Nanobody variants against Next to BRCA1 central domain-containing protein

The target is Next to BRCA1 central domain-containing protein, from a marine sediment metagenome.

Target sequence: MSIENMKVTWLTDDTIRACATFRDYEEELTDPPTQLITYYDPEGLAHGTASHGTMNPGSISLGHWCNDFPIPAAGPTGDWKLSWRVTYTAGGGTFPVREIAHFKVADP

Starting nanobody: EVQLLESGGGLVQAGDSLRLSCAASGRTSSLYLMGWFRQAPGKEREFVAAINWKRGSTYYADSVKGRFTISRDNAKNTVYLQMNSLKPEDTAIYYCAADEDVTTDGELWEQFVEYWGQGTQVTVSS

Co-folded model of the target and the binder:
């Protein structure tokens, strides 16, 4: 899993689009069977979650997934993060993988 | 680095109540979500209930709504499952679960749970 380039800084009331590319162990594009993404503010409080079935826009193409998250108009401003978790099936087993991406939220 | 220890299981009659406890120890300050799953003989493990440590929000499977209540004692790092109006179909091994991420989808959460307890048996006779 590779979270794609995001803007370093976003504004309150913006919608952040986070995207990821997924490949199997043979480096082929693949869709993960399950996903969970959660957005955390600077104090560690969760502000939103999305799953495989609720991601929007969701799948763009094979192995390419995006989720839009509306940043609260009230903030808080500061260093936010997202946690993107997926499961992979490999070698007869299923296992979770997590990636963290950091971004800043500022006032307009 | 979190350990979960369940207690409170047992044999009861239909219509009775039981309270399960799950004590968390270790690096408990990182926990965001705790809850319960159950597995009846010959069936898949299913979500029962969860509580968000930060917001206090609770989530329940439809099969237990109105009968089960999840709660937390912050001082003891303990989560409780109050089970009322028990039915024979509630018979299962009940597993405590904990996670450092939050979700509102308990069915999905099973695949991502970071810490599991050993389970406690609840048997409801007719």
């Amino acid at each position: 899993m590779s979270i794609e380039n995001m803007k370093v800084t976003w504004l309150t009331d913006d919608t952040i689009r986070a995207c990821a590319t997924f490949r199997d162990y043979e480096e082929e594009l693949t869709d993960p069977p399950t996903q969970l993404i959660t957005y955390y503010d600077p104090e560690g409080l969760a502000h939103g979650t999305a799953s495989h079935g609720t991601m929007n826009p969701g799948s763009i193409s094979l192995g390419h997934w995006c989720n839009d998250f509306p940043i609260p108009a009230a903030g808080p401003t500061g260093d936010w993060k997202l946690s993107w978790r997926v499961t992979y099936t490999a070698g007869g087993g299923t296992f979770p993988v997590r990636e963290i991406a950091h971004f800043k939220v500022a006032d307009p | 680095e979190v350990q979960l220890l369940e207690s409170g299981g047992g044999l009861v009659q239909a219509g009775d109540s039981l309270r399960l406890s799950c004590a968390a120890s270790g690096r408990t300050s990182s926990l965001y979500l705790m809850g319960w799953f159950r597995q009846a003989p010959g069936k898949e493990r299913e979500f029962v209930a969860a509580i968000n440590w930060k917001r206090g929000s609770t989530y329940y499977a439809d099969s237990v709504k109105g009968r089960f209540t999840i709660s937390r004692d912050n001082a003891k790092n303990t989560v409780y499952l109050q089970m009322n109006s028990l039915k024979p179909e509630d018979t299962a091994i009940y597993y405590c679960a904990a996670d450092e991420d939050v979700t509102t989808d308990g069915e999905l959460w099973e695949q991502f749970v970071e810490y599991w307890g050993q389970g406690t048996q609840v048997t409801v006779s007719s």

Everything below, structures and binding changes alike, is what a computational model predicts; none of it has been measured. Residues are numbered sequentially along each chain, not by an antibody scheme.

1. The first variant carries the mutation Y32T, in CDR1. In the starting design, Y32 packs against the target's Y40 and its side chain hydrogen-bonds to the backbone of the target's G44. Engagement of the target by the Y32T variant is predicted to persist essentially unchanged, so the starting design remains the best design so far. T32 makes no lasting contact with the target, while the binder's D99 gains a salt bridge with the target's R98 and F112 no longer packs on P96. Threonine is probably too short to replace tyrosine's contacts, yet the model assigns their loss no clear cost.

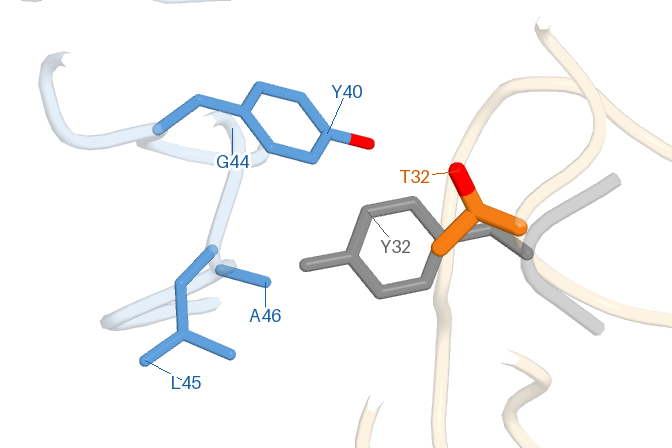
Close-up of Y32T beside the target's Y40, G44, L45 and A46, with the old side chain in gray, the new one in orange and the target's residues in blue. Each close-up shows one of several predicted models, with close polar atoms joined by dashes; some don't hold up in repeat predictions, and the text doesn't count them.

2. The next variant combines two CDR3 mutations, T103S and F112V. T103 packs on the target's L36. F112 covers much more ground, lying against T34, Q35, L36, R85, V86, T87 and P96, and its backbone hydrogen-bonds to R85. From what the model says, T103S with F112V likely diminishes binding by a large margin, and neither mutation is kept. The model cannot settle on a way for this variant to sit on the target, so there are no new contacts to compare. Valine lacks the broad aromatic ring of phenylalanine, which may matter here, but the pair does not show which mutation is responsible.

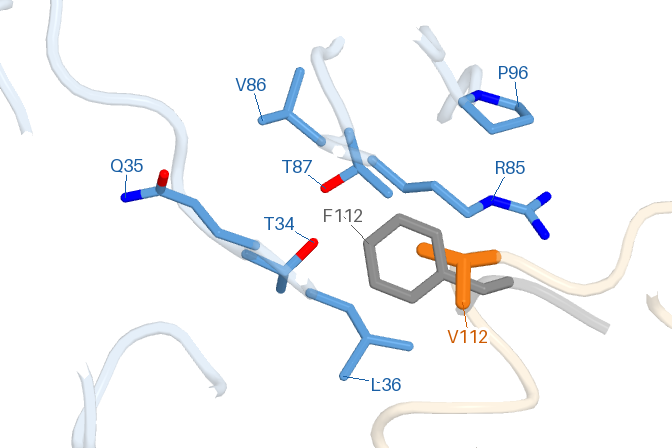
Close-up of F112V, with the target's T34, Q35, L36, R85, V86, T87 and P96.

3. This variant tests Q111E in CDR3. Q111 hydrogen-bonds to the target's T34 and packs against it. The effect of Q111E on target engagement is predicted to be nil or nearly so, comparable to the best design so far, which is left as it was. E111 keeps both contacts with T34, and D99 adds a salt bridge with R98. Glutamine and glutamate are close in size and both polar, which probably explains why the swap is tolerated.

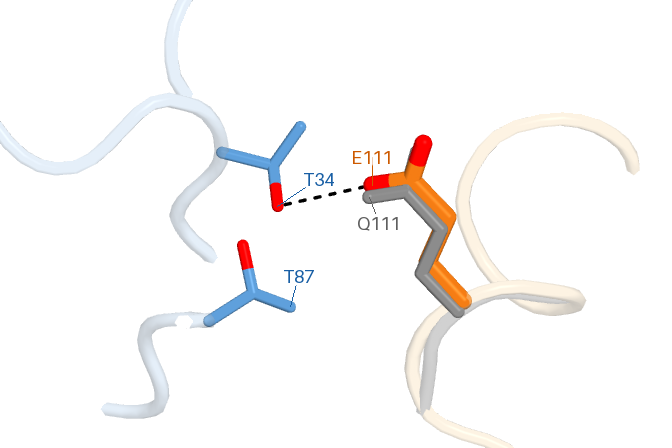
Close-up of Q111E, with the target's T34 and T87.

4. Here the single mutation is D101N, in CDR3. D101 forms salt bridges with two target arginines, R85 and R98, packs on R85, and hydrogen-bonds to Y40 and S83. Engagement of the target by the D101N variant is predicted to wane severely, and the mutation is dropped. The model no longer finds a dependable placement for the binder. Asparagine is nearly the same size as aspartate but carries no charge, so the likely reason is the loss of the negative charge that faces the two arginines.

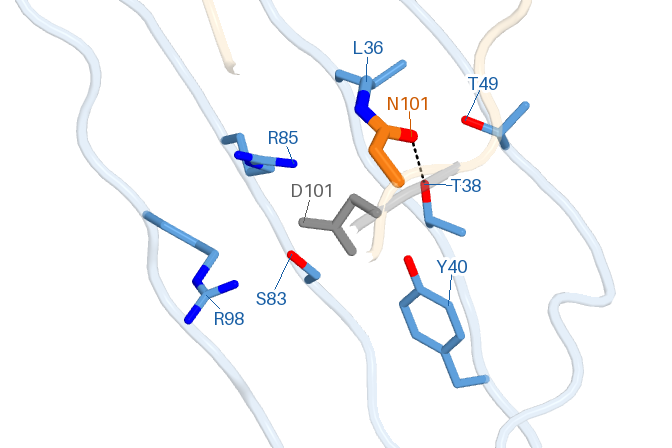
Close-up of D101N, with the target's L36, T38, Y40, T49, S83, R85 and R98.

5. Three CDR3 mutations come together in this variant: D101L, T104V and D105P. D101 has the charged and polar contacts just described, T104 only grazes the target's T49, and D105 has no steady partner. From what the model says, the triple change likely diminishes binding, and by a lot; the best design so far stands. Again no trustworthy arrangement emerges from which to read new contacts. Leucine cannot pair with arginines, so D101L is a plausible cause, though T104V and D105P cannot be cleared on this evidence.

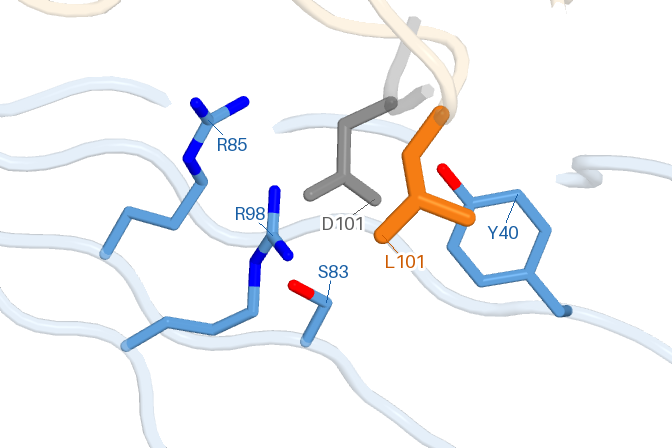
Close-up of D101L, with the variant laid onto the earlier design's pose and the target's Y40, S83, R85 and R98 drawn.

6. This variant pairs K54R in CDR2 with E114D in CDR3. K54 has no steady contact with the target, whereas E114 forms a salt bridge with R98. The effect of K54R with E114D on target engagement is predicted to be an improvement, and the double mutant becomes the best design so far. R54 now comes just within reach of E43 and G44, D114 keeps the salt bridge with R98, and D99 also pairs with R98. In exchange, L108 no longer packs on S51 and the backbone hydrogen bond from F112 to R85 is gone. The added charge pairing at R98 may help, but the gain belongs to the pair and cannot be divided between them.

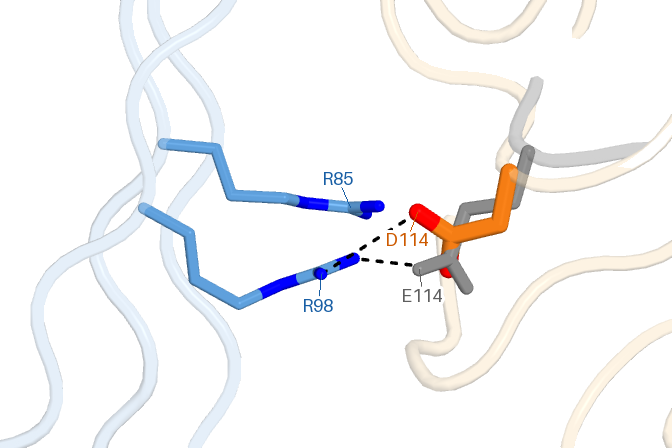
Close-up of E114D, with the target's R85 and R98.

7. Three CDR3 mutations follow: D105N, L108V and F112Y. In the best design so far, D105 lightly brushes S51, L108 packs on T34 and L36, and F112 packs on T34, Q35, L36, R85, V86, T87 and P96. Engagement of the target by this variant is predicted to wane sharply, and all three mutations are discarded. The model gives no reliable pose. Tyrosine keeps the ring but adds a polar hydroxyl, and valine is smaller than leucine, so a poorer nonpolar fit is possible; the combination leaves the blame unassigned.

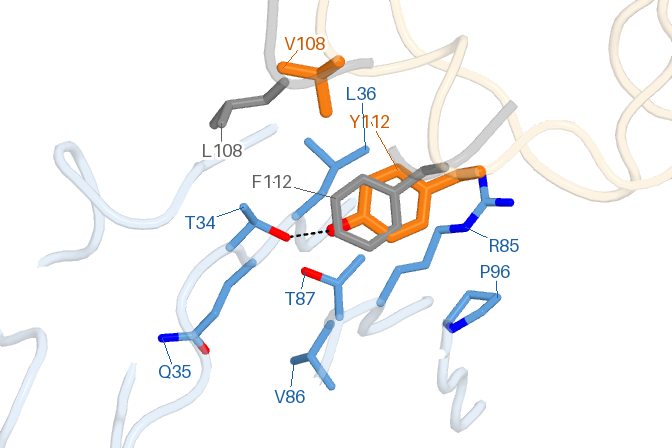
Close-up of F112Y and L108V, with the target's T34, Q35, L36, R85, V86, T87 and P96.

8. This variant joins Y32Q in CDR1 to T104V and Q111P in CDR3. Y32 packs on Y40 and bonds to the backbone of G44, T104 grazes T49, and Q111 hydrogen-bonds to and packs on T34. From what the model says, the trio likely enhances binding, and it is carried forward as the new best design so far. Q32 retains both of the tyrosine's contacts, V104 lies loosely near L36, T49 and S51, and P111 gives up T34 for a light touch on T87 and P96. Elsewhere, R54 gains a hydrogen bond to the backbone of E43, W109 packs on T34, and F112 recovers its backbone hydrogen bond to R85, while L108 leaves T34 and L36 and F112 leaves Q35. Glutamine is polar and long enough to stand in for tyrosine here, but which of the three mutations brings the gain is unknown.

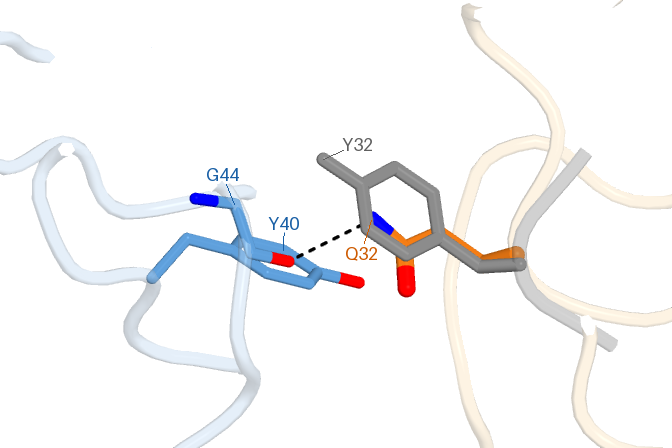
Close-up of Y32Q, with the target's Y40 and G44.

9. The mutations here are R55I in CDR2 with D101E and V102R in CDR3. R55 packs on L45 and hydrogen-bonds to the backbone of A46. D101 holds its salt bridges with R85 and R98, its hydrogen bonds to Y40 and S83, and its packing on Y40 and R85. V102 packs on T38 and A46 and makes a backbone hydrogen bond to Y40. The effect of the three on target engagement is predicted to be a large reduction, so the best design so far is unchanged. I55 has no steady contact, E101 keeps everything except the packing on Y40, and R102 still bonds through its backbone, now to T38 and Y40. Q32 loses both its contacts and R54 its bond to E43. Isoleucine's side chain cannot hydrogen-bond, which may explain part of the damage, though the mutations are not separated.

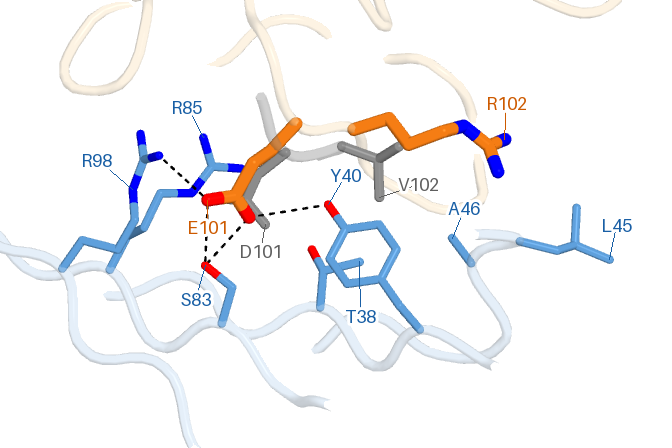
Close-up of D101E and V102R, with the target's T38, Y40, L45, A46, S83, R85 and R98.

10. N52D is a single mutation in CDR2, at a position with no steady contact with the target. Engagement of the target by the N52D variant is predicted to wane, plainly though not drastically, and N52 is retained. D52 does not touch the target either, and no other contact changes. The contacts therefore offer no explanation for the drop.

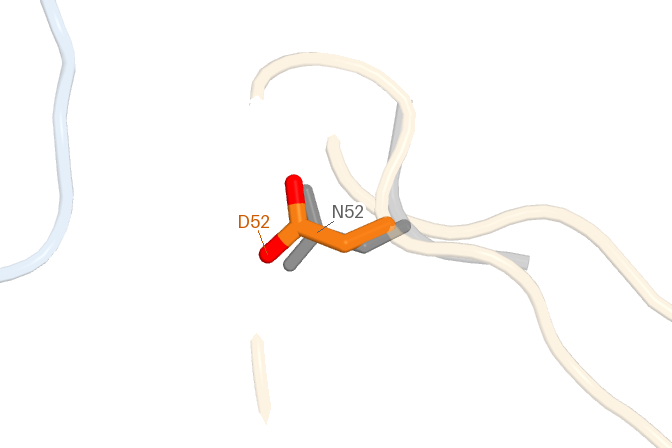
Close-up of N52D, where no target residue is close enough to be drawn.

11. This variant has two CDR3 mutations, D101F and P111R. D101 is bound to R85, R98, Y40 and S83 as before, and P111 rests lightly near T87 and P96. From what the model says, D101F with P111R likely diminishes binding severely, and neither is adopted. The binder's placement becomes too uncertain to interpret. Phenylalanine is bulky and uncharged where aspartate had paired with arginines, a likely problem, but P111R may contribute too.

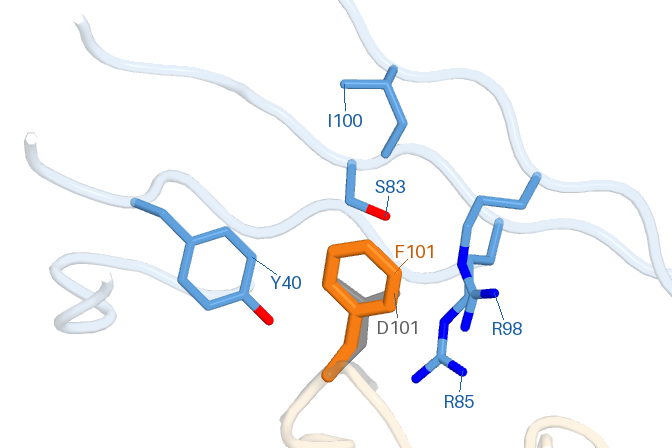
Close-up of D101F, with the variant laid onto the earlier design's pose and the target's Y40, S83, R85, R98 and I100 drawn.

12. F112R changes one CDR3 residue. F112 packs on T34, L36, R85, V86, T87 and P96, and its backbone bonds to R85. The effect of F112R on target engagement is predicted to be a steep reduction relative to the best design so far, which keeps its phenylalanine. No credible complex is left to inspect. Arginine swaps a nonpolar ring for a positive charge close to the target's own R85, a probable source of repulsion.

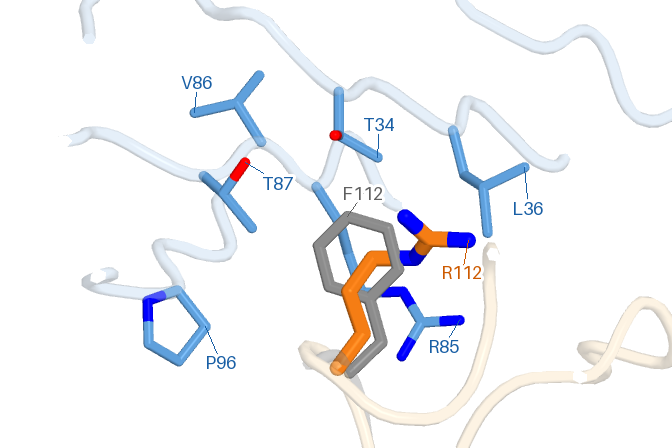
Close-up of F112R, with the variant laid onto the earlier design's pose and the target's T34, L36, R85, V86, T87 and P96 drawn.

13. G106T is another single CDR3 mutation, at a glycine that has no steady contact with the target. Engagement of the target by the G106T variant is predicted to intensify, and this becomes the best design so far. T106 does not touch the target itself. Around it, R54 adds a hydrogen bond to the backbone of G44, V102 shifts its packing from A46 to Y40, and D105 hydrogen-bonds to S51; W109 stops packing on T34 and F112 loses its backbone bond to R85. The benefit looks indirect: threonine is less flexible than glycine and may steady the loop.

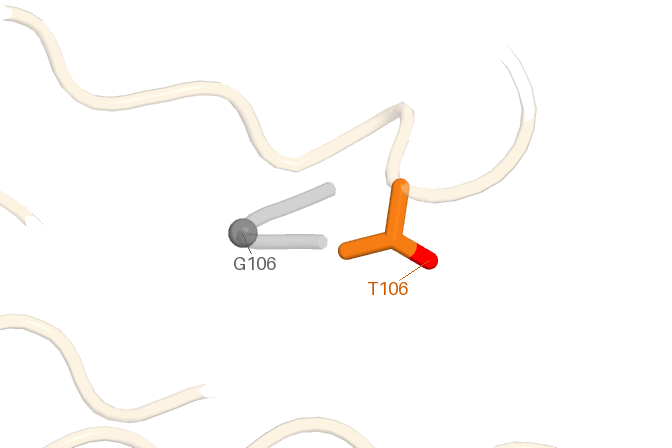
Close-up of G106T, with the old binder laid onto the new pose and no target residue close enough to be drawn.

14. Three mutations are combined: R54P and R55E in CDR2, and D114S in CDR3. R54 hydrogen-bonds to the backbone of E43 and G44, R55 packs on L45 and bonds to the backbone of A46, and D114 forms a salt bridge with R98. From what the model says, this set likely diminishes binding by a wide margin, and it is rejected. P54 and S114 have no steady contact, and E55 only skims L45. E100 picks up a salt bridge with R98 as D99 loses its own, V102 moves from Y40 back to A46, and D101 stops packing on Y40. Three polar or charged anchors are lost at once, a likely reason, with no way to rank them.

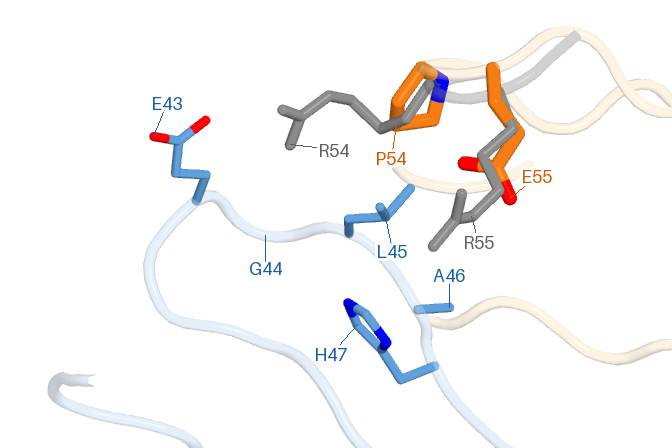
Close-up of R55E and R54P, with the target's E43, G44, L45, A46 and H47.

15. This variant brings together Q32M in CDR1 with T103Y and D105I in CDR3. Q32 packs on Y40 and bonds to the backbone of G44, T103 packs on L36, and D105 hydrogen-bonds to S51 and packs on it. The effect of the three on target engagement is predicted to be a heavy loss, and the best design so far holds. The model offers no consistent pose. Methionine and isoleucine cannot replace the side-chain hydrogen bonds of glutamine and aspartate, and tyrosine is far larger than threonine; any of these could be at fault.

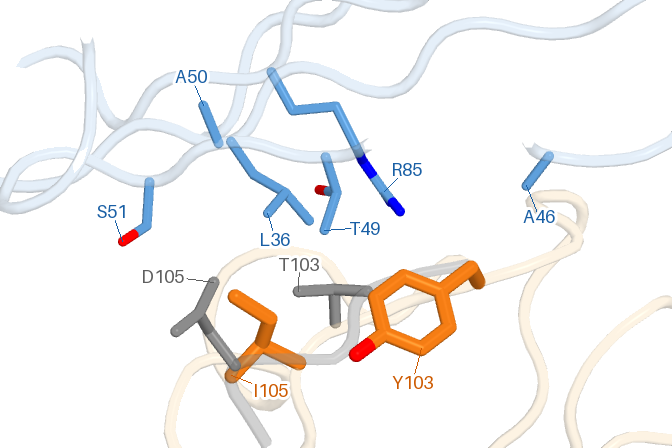
Close-up of T103Y and D105I, with the target's L36, A46, T49, A50, S51 and R85.

16. D105W tests one of those positions alone. D105 hydrogen-bonds to S51 and packs against it. Engagement of the target by the D105W variant is predicted to wane drastically, so the aspartate stays. Once more the model cannot place the binder with any assurance. Tryptophan is much larger than aspartate and uncharged, and probably does not fit in the space beside S51.

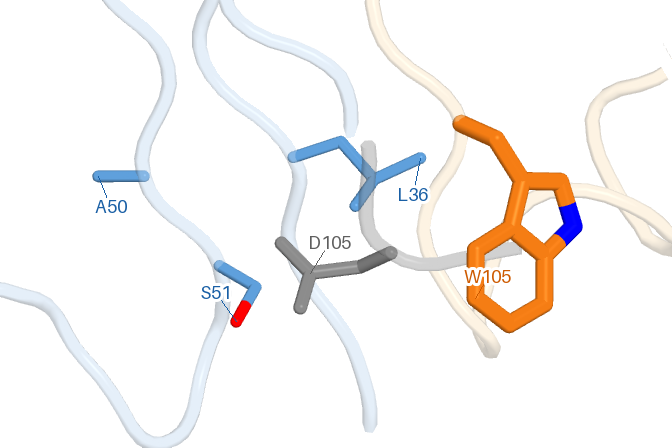
Close-up of D105W, with the variant laid onto the earlier design's pose and the target's L36, A50 and S51 drawn.

17. R54I in CDR2 is paired with D114W in CDR3. R54 bonds to the backbone of E43 and G44, and D114 forms its salt bridge with R98. From what the model says, R54I with D114W likely diminishes binding greatly, and both are abandoned. I54 merely grazes G44, while W114 packs on P96 and R98. E100 gains a salt bridge with R98, and V102, through its backbone, and T103 gain hydrogen bonds to R85, but D99 loses R98, Q32 loses its packing on Y40 and R55 its bond to A46. The new packing apparently does not make up for the lost polar and charged contacts; the two mutations' shares are unresolved.

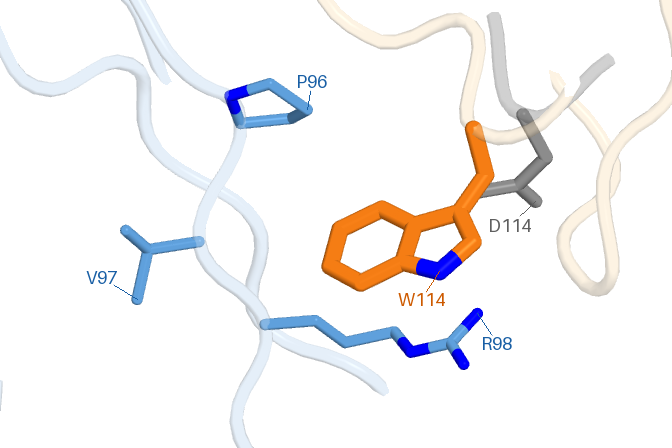
Close-up of D114W, with the target's P96, V97 and R98.

18. D101G returns to position 101 as a single mutation. D101 still has its salt bridges with R85 and R98, its hydrogen bonds to Y40 and S83, and its packing on Y40 and R85. The effect of D101G on target engagement is predicted to be a very large reduction, and the aspartate is kept. No dependable interface remains. Glycine has no side chain with which to make any of these contacts, which is likely reason enough.

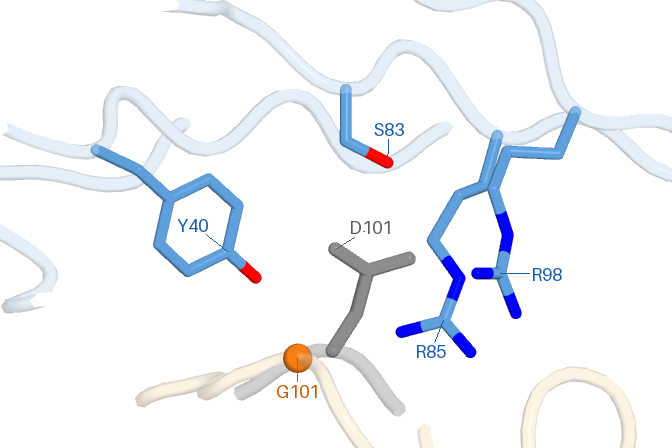
Close-up of D101G, with the target's Y40, S83, R85 and R98.

19. The last variant combines R54Y in CDR2 with D101S in CDR3. R54 bonds to the backbone of E43 and G44, and D101 has the same contacts as in the previous variant. Engagement of the target by this variant is predicted to wane profoundly, and neither mutation is retained. The model reaches no firm pose. Serine is polar but uncharged, so it cannot form salt bridges with R85 and R98; R54Y may add to the harm.

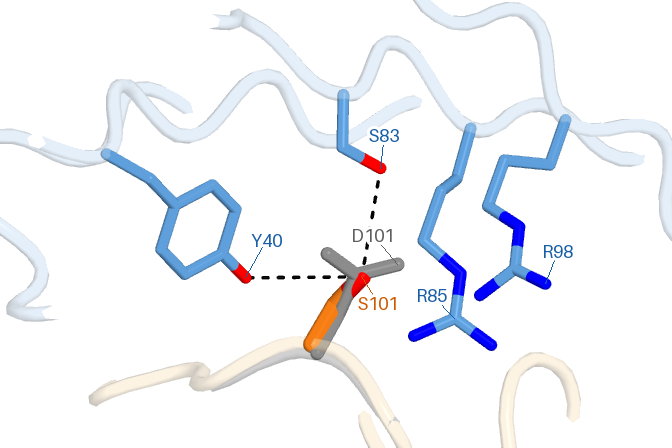
Close-up of D101S, with the target's Y40, S83, R85 and R98.

The best design overall is the G106T variant, which also carries K54R, E114D, Y32Q, T104V and Q111P. Its predicted binding is far better than that of the starting nanobody.

Final nanobody: EVQLLESGGGLVQAGDSLRLSCAASGRTSSLQLMGWFRQAPGKEREFVAAINWRRGSTYYADSVKGRFTISRDNAKNTVYLQMNSLKPEDTAIYYCAADEDVTVDTELWEPFVDYWGQGTQVTVSS

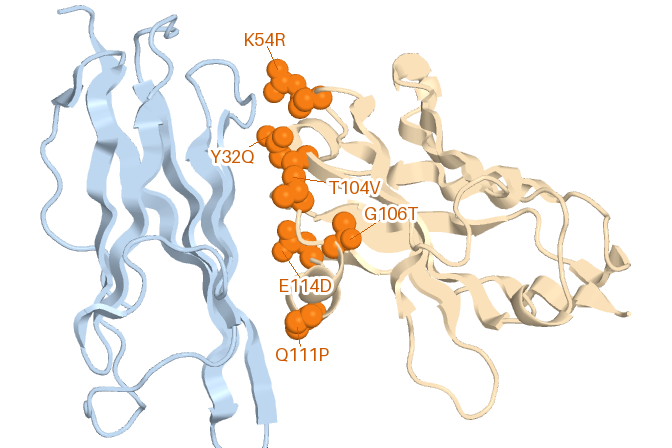
The whole final complex, with the target in pale blue, the binder in pale orange, and the side chains that differ from the start as orange spheres.

What this target wants from a binder, as far as the predictions go, is negative charge facing its arginines R85 and R98. Position 101 is the clearest case: asparagine and glycine each fail there alone, and leucine, phenylalanine and serine fail in combinations. Glutamate keeps the salt bridges but was tried only within a failing trio, so aspartate is the safer choice. D99 and an acid at position 114 also serve R98; serine and tryptophan at 114 appear only in failing groups.

Position 112 favors phenylalanine, set against T34, L36, V86, T87 and P96. Arginine alone is strongly disfavored there, while valine and tyrosine are doubtful because other mutations came with them. Position 105 favors a small acid beside S51, and tryptophan is to be avoided. Leucine at 108 and threonine at 103, both near L36, are best left alone, though no variant tests either singly.

In CDR2, arginines at 54 and 55 suit the backbone of E43, G44 and A46; their replacements fail only in company. N52 is worth keeping, for reasons the contacts do not show. Position 32 is more forgiving: threonine costs little, and glutamine preserves the tyrosine's contacts. Position 111 accepts glutamate, and proline belongs to a favorable trio. Threonine at 106 helps without touching the target, a reminder that a loop residue can matter indirectly.